Researcher: The target is a bacterial M67 family peptidase. Its site combines a helix bearing aromatic and charged side chains with neighbouring loops.

The target sequence is: MPDALWLSPAHLDAIIEHARIHKPLEACGILAGDGEGRVREVFLMDNAEHSPTLYMMDSREQFRVFDEIDREGLELVAIFHSHPHSPAVPSPRDCELAFYPDALYLIVSLMDEQPDCHAYRIVDNQVEEAEIVVTGEDELP

The starting minibinder, 73 residues long, is: MKREKLDELVEFFLEIVEVLKKQVGNMTKEEKKELIEEIKEVFRRYIEKSNDSFENRIFAIMMDQLIRVLLRR

Structure prediction before any mutation:
Amino acid sequence: MPDALWLSPAHLDAIIEHARIHKPLEACGILAGDGEGRVREVFLMDNAEHSPTLYMMDSREQFRVFDEIDREGLELVAIFHSHPHSPAVPSPRDCELAFYPDALYLIVSLMDEQPDCHAYRIVDNQVEEAEIVVTGEDELP
Amino acid sequence: MKREKLDELVEFFLEIVEVLKKQVGNMTKEEKKELIEEIKEVFRRYIEKSNDSFENRIFAIMMDQLIRVLLRR
């Protein structure tokens, strides 16, 4: 299990823009990469729930994306979603719906003008913050 | 699991999900809570038995989808 989430500025920008486009609804998506927590691909997903407090990835797209990750020999690194009106902290519902214990959970808060991003490990309602490392213009390691 | 069989399984699962969606409005809050716990227990047992990471991802997605349907209004 990775202790840190490694992404490029371009990955982070895409995630934040996706969250802004969906505001006031929750945005969501999937981050794939290697077993060291290094993101290689960002899958921006539609929220089929159309809710500011609950996200649900389109079912067919979720199966398709996980199949693609497997075919590419990648790992599930993280699941992300946005909090349009609350801090970047897992809600009780986020913890109840954390069904991917080997992945990190990236939360993007748009509560304030500046986006606030935090990553977490969530296992059995136990929350531990993980570090986010944004590499410069260099390729991820 | 063979890929062509996976497609059939996903379609079957999604049809079951549509049936569940029709019944959610008839369930009480307590009925939904109990069903969610039963669903979690079933999937936990199957995930614990399997060493196939792809199969476990499929189980996790199915559980995720079912529980989110039950938590809808």
């Amino acid at each position: 299990m990775p202790d840190a989430l490694w992404l490029s500025p371009a990955h982070l920008d895409a995630i934040i823009e996706h969250a802004r486009i969906h505001k006031p609804l929750e945005a969501c998506g999937i981050l794939a990469g290697d077993g060291e927590g290094r993101v290689r691909e960002v899958f921006l997903m539609d929220n089929a729930e159309h809710s500011p407090t609950l996200y649900m990835m389109d079912s067919r797209e979720q199966f398709r994306v996980f199949d693609e990750i497997d075919r590419e020999g990648l790992e599930l690194v993280a699941i992300f979603h946005s909090h349009p009106h609350s801090p970047a902290v897992p809600s009780p519902r986020d913890c109840e719906l954390a069904f991917y214990p080997d992945a990190l959970y990236l939360i993007v808060s748009l509560m304030d003008e500046q986006p606030d991003c935090h990553a977490y490990r969530i296992v059995d309602n136990q929350v531990e913050e993980a570090e986010i490392v944004v590499t410069g213009e260099d390729e991820l390691p | 699991m063979k890929r062509e069989k996976l497609d059939e399984l996903v379609e079957f699962f999604l049809e079951i999900v549509e049936v569940l969606k029709k019944q959610v409005g008839n369930m009480t809050k307590e009925e939904k809570k109990e069903l969610i716990e039963e669903i979690k227990e079933v999937f936990r047992r199957y995930i614990e038995k399997s060493n196939d990471s792809f199969e476990n991802r499929i189980f996790a997605i199915m559980m995720d989808q079912l529980i989110r349907v039950l938590l809808r209004r």

How do they meet?

Modeller: Mostly through the binder's third helix, which runs across target F63, F66, Q62, F99 and Y100, with support from the first helix. All structures and outcomes here are computed predictions, untested by experiment.

Researcher: Is complex formation favoured or disfavoured by the mutations I61A and Q65N?

Modeller: Favoured, in the prediction, and both carry forward. On the third helix, A61 still touches target F63 and F66 but leaves Q62. N65 keeps hydrogen bonds to target S59 and Q62, losing the bond to M57's backbone. Shorter side chains may let the helix settle more comfortably, though neither mutation can be credited alone.

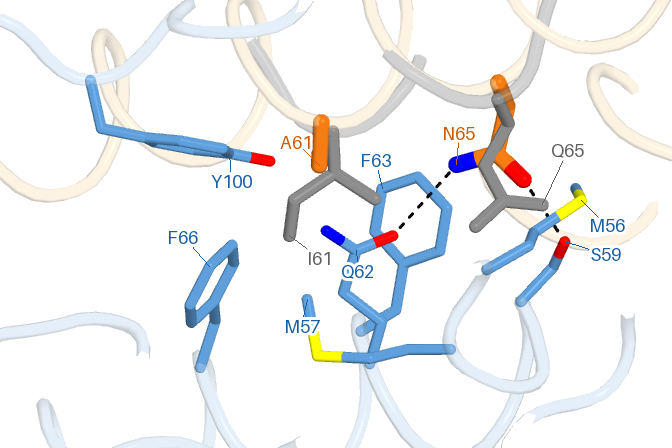
Q65N and I61A, with old side chains gray, new ones orange, and target residues including S59, Q62, F63 and F66 blue. These views use one predicted model apiece and draw its polar contacts as dashes; the text follows the consensus of the predictions, so the two can differ.

Researcher: Does N65Y with R72A favour binding or disfavour it?

Modeller: The pair is predicted to disfavour it, relative to the best design so far. Y65 trades hydrogen bonds to target S59 and Q62 for contact with M56 and S59, while A72, in the binder's tail, loses the salt bridge to target E49. Either polar loss could matter.

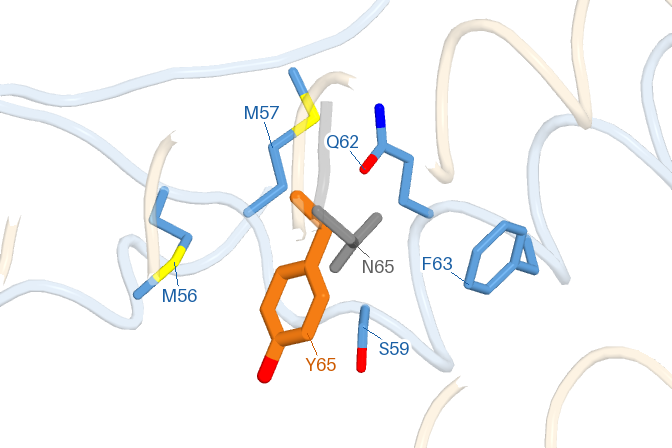
N65Y beside target M56, S59 and Q62.

Researcher: Is the D64Y design a stronger or weaker binder than the best design so far?

Modeller: Far weaker, as modelled. The third-helix aspartate hydrogen-bonds to target Q62 and Y100. Tyrosine instead lies against target F66, L76 and Y100, bonding to L76's backbone, and the binder sits differently. The ring probably cannot fit the original arrangement.

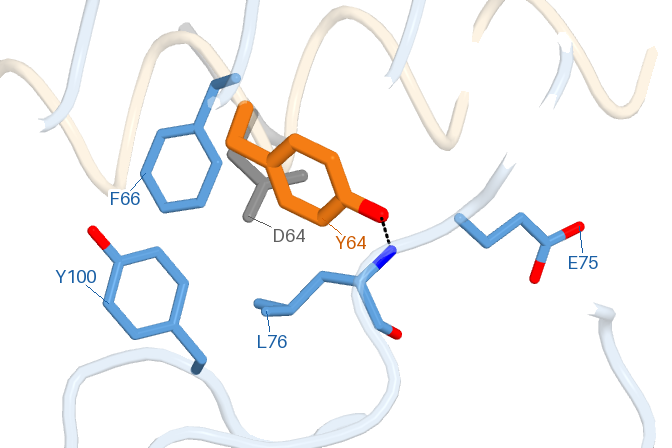
D64Y near target F66, L76 and Y100, with the old binder laid onto the new pose.

Researcher: Are E11W, F54N and D64Y together harmful or helpful to the complex?

Modeller: Very harmful, by prediction, and the binder cannot be placed reliably. Previously, first-helix E11 paired with target R60, and third-helix F54 rested on target D67 and D70. D64Y is damaging alone, so the others' share is unclear.

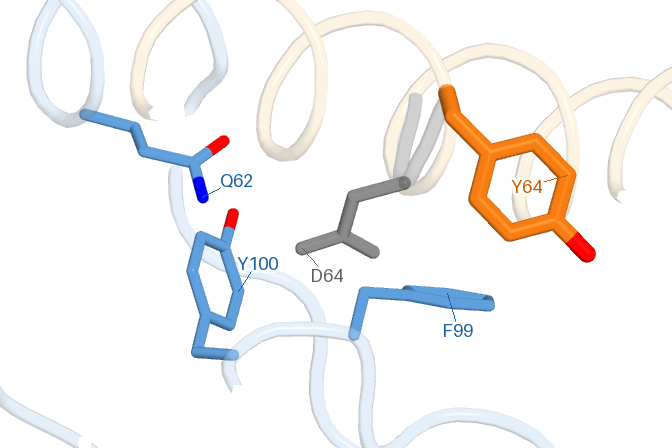
D64Y laid onto the earlier design's pose, beside target Q62, F99 and Y100.

Researcher: Would the R57I design bind less well than the best design so far?

Modeller: No, it is predicted to bind better, and I57 is kept. This third-helix position loses its salt bridge to target E75 but stays against F66 and L76. A compact hydrophobic side chain seems to suit that greasy patch.

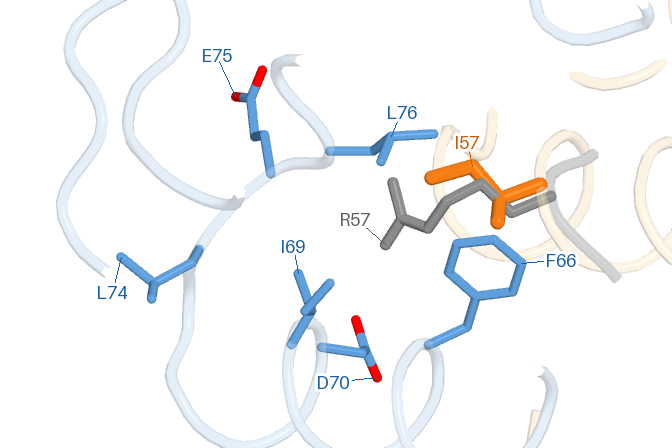
R57I beside target F66, E75 and L76.

Researcher: Is complex formation favoured or disfavoured by I57M, M63L and R68T?

Modeller: Disfavoured, the prediction says. Binder M57 and L63 keep their predecessors' partners. Further along the helix, T68 retains target M56 but loses L97 and the hydrogen bond to Y55's backbone. That is the clearest change, although the cost could lie in any of these mutations.

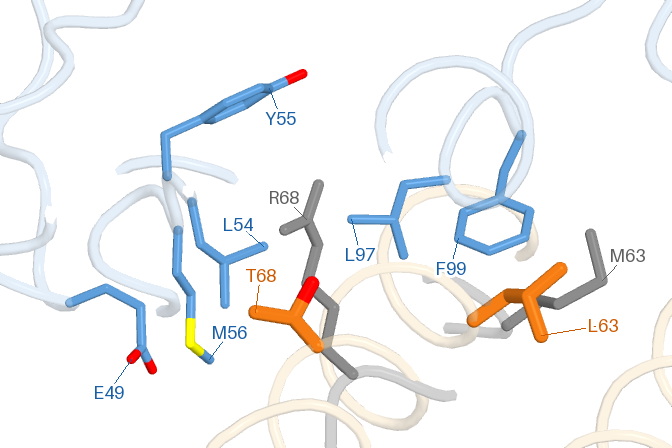
R68T and M63L with target Y55, M56, L97 and F99.

Researcher: Does A61L with D64S favour binding or disfavour it?

Modeller: It strongly disfavours predicted binding, leaving no trustworthy placement. Leucine may crowd target F63 and F66, where alanine fits, and serine may be too short for aspartate's bonds to target Q62 and Y100.

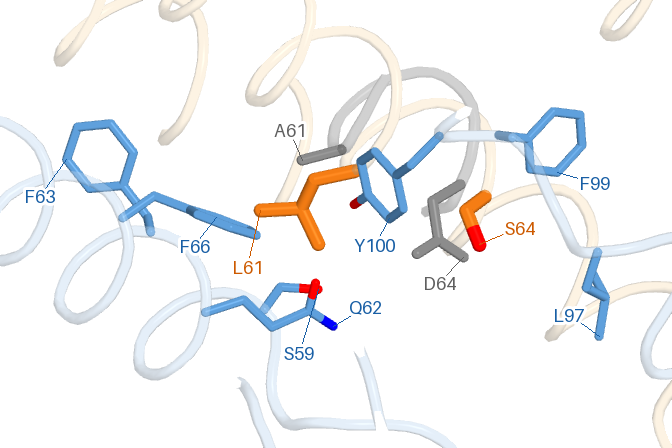
A61L and D64S with target Q62, F63, F66 and Y100.

Researcher: Is the design with D64Q and R68V a stronger or weaker binder?

Modeller: Neither; it is modelled about on par with the best design so far and is not adopted. Q64 preserves the hydrogen bonds to target Q62 and Y100, suggesting they need no negative charge. V68 keeps target M56 while losing Y55 and L97, so those contacts look dispensable in this combination.

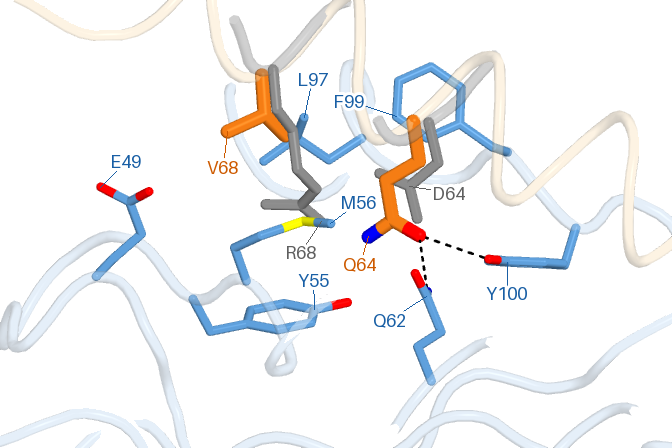
D64Q and R68V with target Y55, M56, Q62 and Y100.

Researcher: Is I67V harmful or helpful to the complex?

Modeller: Roughly neutral in the prediction, so I67 stays. Either side chain reaches from the third helix to target F99, and the extra carbon apparently adds little.

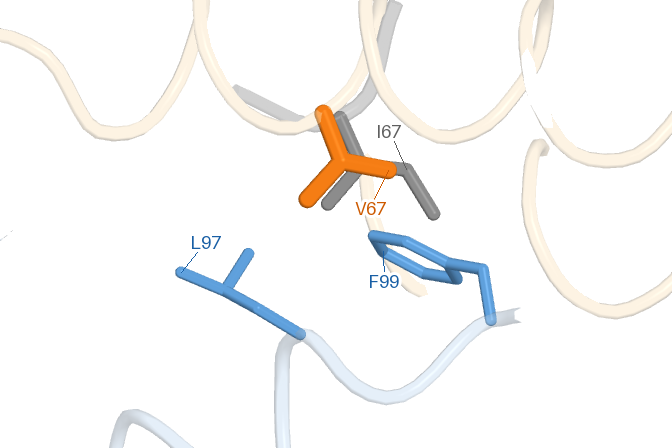
I67V beside target L97 and F99.

Researcher: Would a design with L14Y and M63Y bind less well?

Modeller: Yes, far less well, as computed. First-helix Y14 keeps target R60 but loses S59. Y63 still meets target F99, which now touches binder F43 and I47 and no longer binder D64. The larger rings may disturb the fit, but their effects cannot be separated.

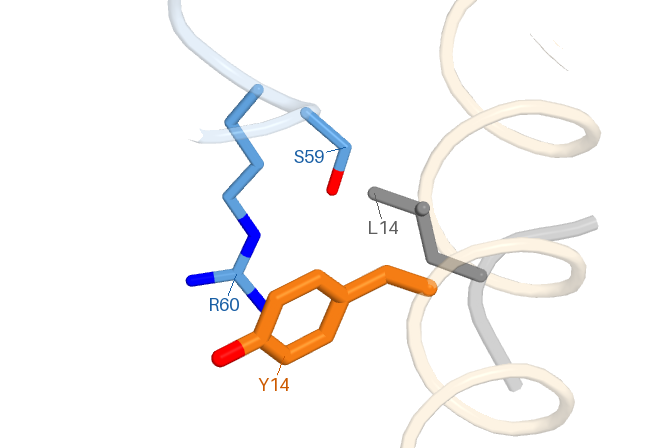
L14Y beside target S59 and R60.

Researcher: Is complex formation favoured or disfavoured by I58L?

Modeller: Neither; predicted formation is essentially unaffected, and I58 remains. Both isomers lean on target F63 from the third helix, so hydrophobicity may matter more than branching.

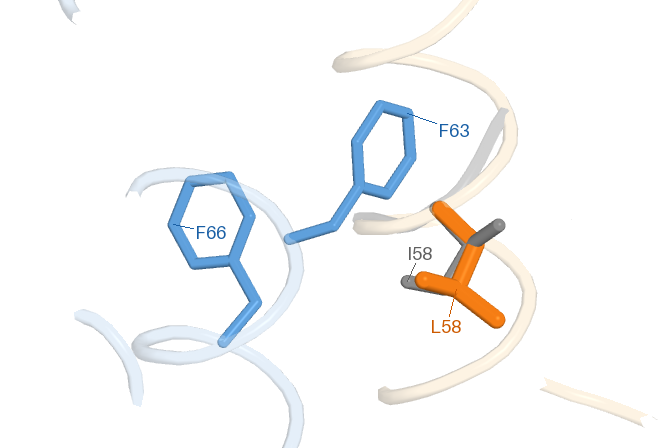
I58L beside target F63 and F66.

Researcher: With I57 now present, does D64Y favour binding or disfavour it?

Modeller: It heavily disfavours it in the model, and no dependable arrangement emerges. Again, tyrosine seems too bulky to replace aspartate at target Q62 and Y100.

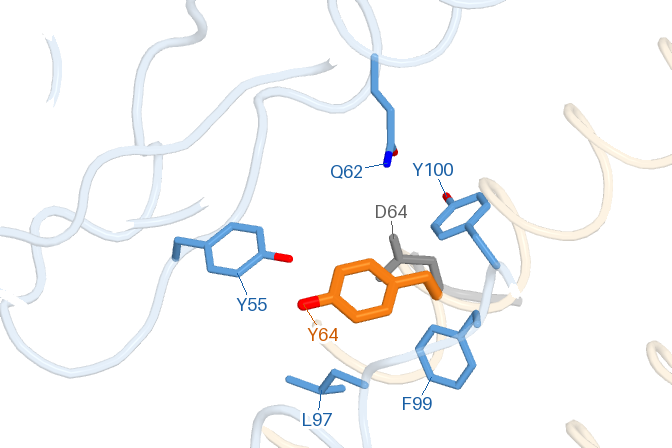
D64Y laid onto the earlier design's pose, near target Q62, F99 and Y100.

Researcher: Is the design with D64G, R68V and R73Q a stronger or weaker binder?

Modeller: Weaker, by prediction. G64 loses the hydrogen bonds and only grazes target M56 and F99. V68 touches target E49 and M56, while the binder's last residue has no lasting contact either way. Since R68V is tolerated alongside Q64, glycine is the likeliest cause, perhaps also loosening the helix.

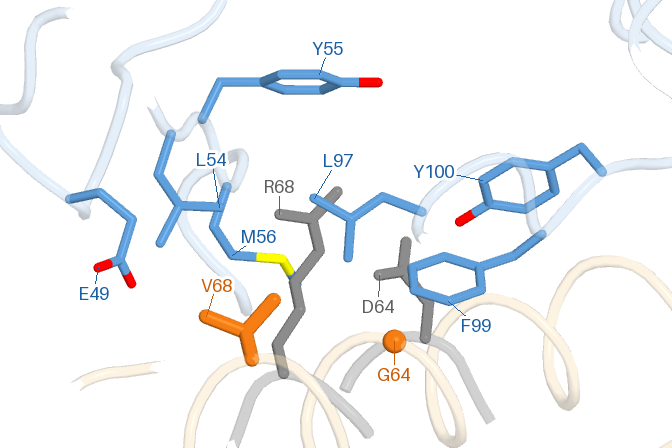
R68V and D64G with target E49, M56, F99 and Y100.

Researcher: Is R72S harmful or helpful to the complex?

Modeller: Neither, as modelled, and R72 stays. Serine gives up the salt bridge to target E49, merely brushing it and L54. A charge pair on a potentially mobile tail may be worth little.

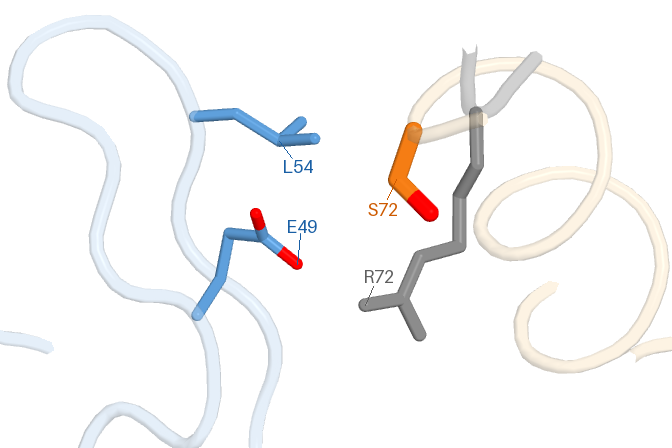
R72S beside target E49 and L54.

Researcher: Would the A60W design bind less well?

Modeller: No, it is expected to bind about as well, and is not adopted. On the third helix, alanine touches target Y100, while tryptophan spreads over F99, Y100 and P101. There is evidently room, but the broader contact brings no clear gain.

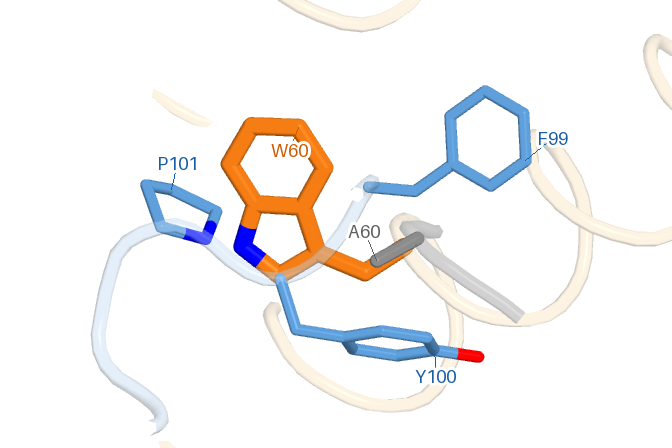
A60W beside target F99, Y100 and P101.

Researcher: Is complex formation favoured or disfavoured by F13N, L14Y and F54R?

Modeller: Disfavoured, in the prediction. R54 forms salt bridges with target D67 and D70, but first-helix N13 nearly loses target F63, which Y14 now reaches. Binder D64 also loses its bond to target Q62. The first-helix changes may outweigh the new charge pairing.

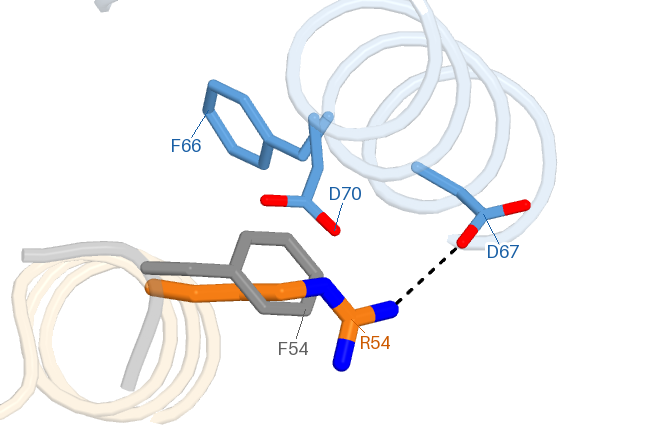
F54R beside target F66, D67 and D70.

Researcher: Do F13M, F54R and D64E favour binding or disfavour it?

Modeller: They favour predicted binding, and all carry forward. R54 replaces a ring against acidic target D67 and D70 with salt bridges. E64 keeps the hydrogen bonds to target Q62 and Y100 and rests against Y100 as well as F99. M13 has no persistent contact, while binder L14 picks up target F63. Charge matching and glutamate's reach are plausible contributors, neither tested alone.

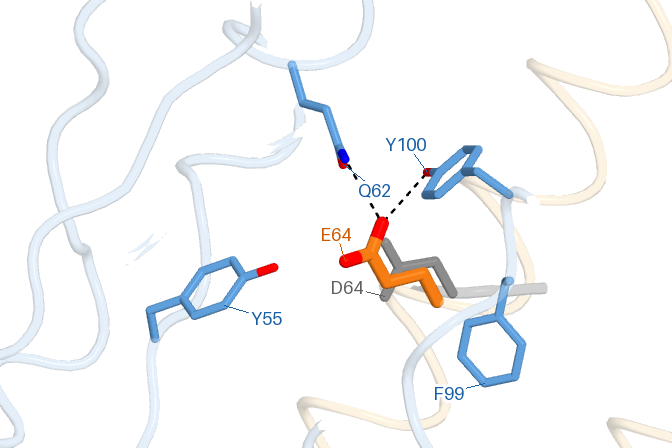
D64E beside target Q62, F99 and Y100.

Researcher: Is the design with L6E, F43Q and E64Q a stronger or weaker binder?

Modeller: Far weaker, as predicted, with no reliable placement. Binder L6 and F43, on the first and second helices, had no regular target contact, so polar replacements may undermine the binder's own core. Glutamine at 64 is tolerated in an earlier design, making it a less likely cause.

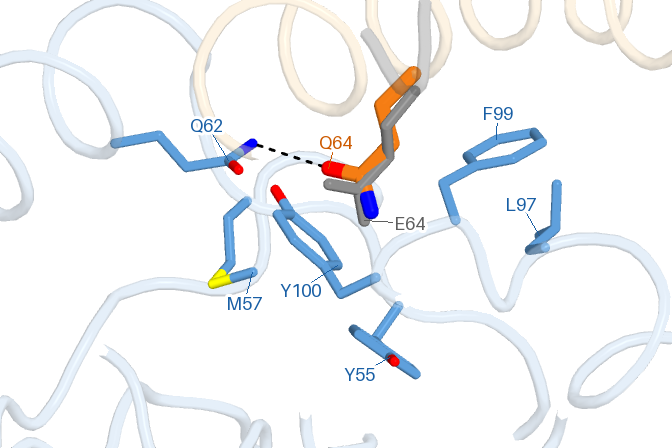
E64Q beside target Q62, F99 and Y100.

Researcher: Is K40H harmful or helpful to the complex?

Modeller: Roughly neutral, as computed, so K40 stays. Both side chains touch target F99 from the second helix, suggesting that this contact does not specifically require lysine.

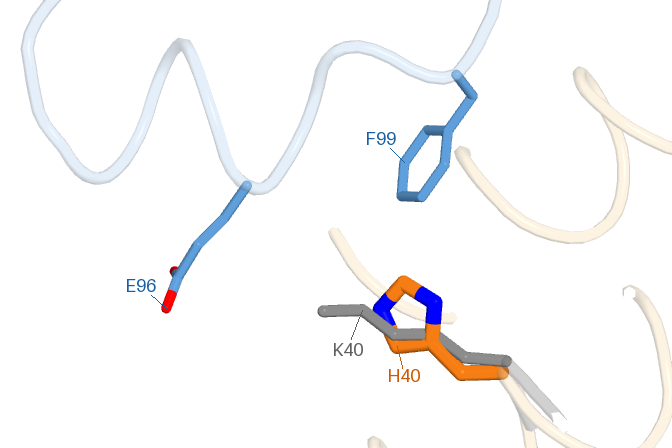
K40H beside target E96 and F99.

Researcher: Which design is best overall?

Modeller: The one carrying F13M, F54R, R57I, I61A, D64E and Q65N. It is predicted to be far better than the start, with a confidently modelled interface.

Its sequence is: MKREKLDELVEFMLEIVEVLKKQVGNMTKEEKKELIEEIKEVFRRYIEKSNDSRENIIFAAMMENLIRVLLRR

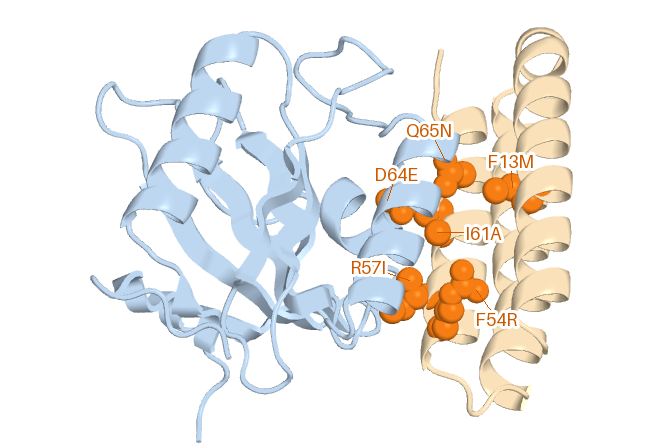
The whole final complex, with the target pale blue, the binder pale orange and side chains that differ from the start as orange spheres.

Researcher: What does this target want from a binder?

Modeller: The predictions favour a helix with hydrophobic side chains over target F63 and F66: isoleucine at binder 57, isoleucine or leucine at 58, and a small alanine at 61. Beside these, they favour hydrogen bonding, from glutamate, aspartate or glutamine at binder 64 to target Q62 and Y100, and from asparagine at 65 to target S59 and Q62. Arginine at binder 54 complements target D67 and D70, while nonpolar residues at 63 and 67 cover target F99. The choices at 54, 61 and 65, and of glutamate or glutamine at 64, rest on combined mutations.

Above all, the predictions argue against tyrosine at binder 64. Less directly, they discourage tiny residues there, bulky ones at 14, 61, 63 or 65, and polar replacements in the binder's likely core.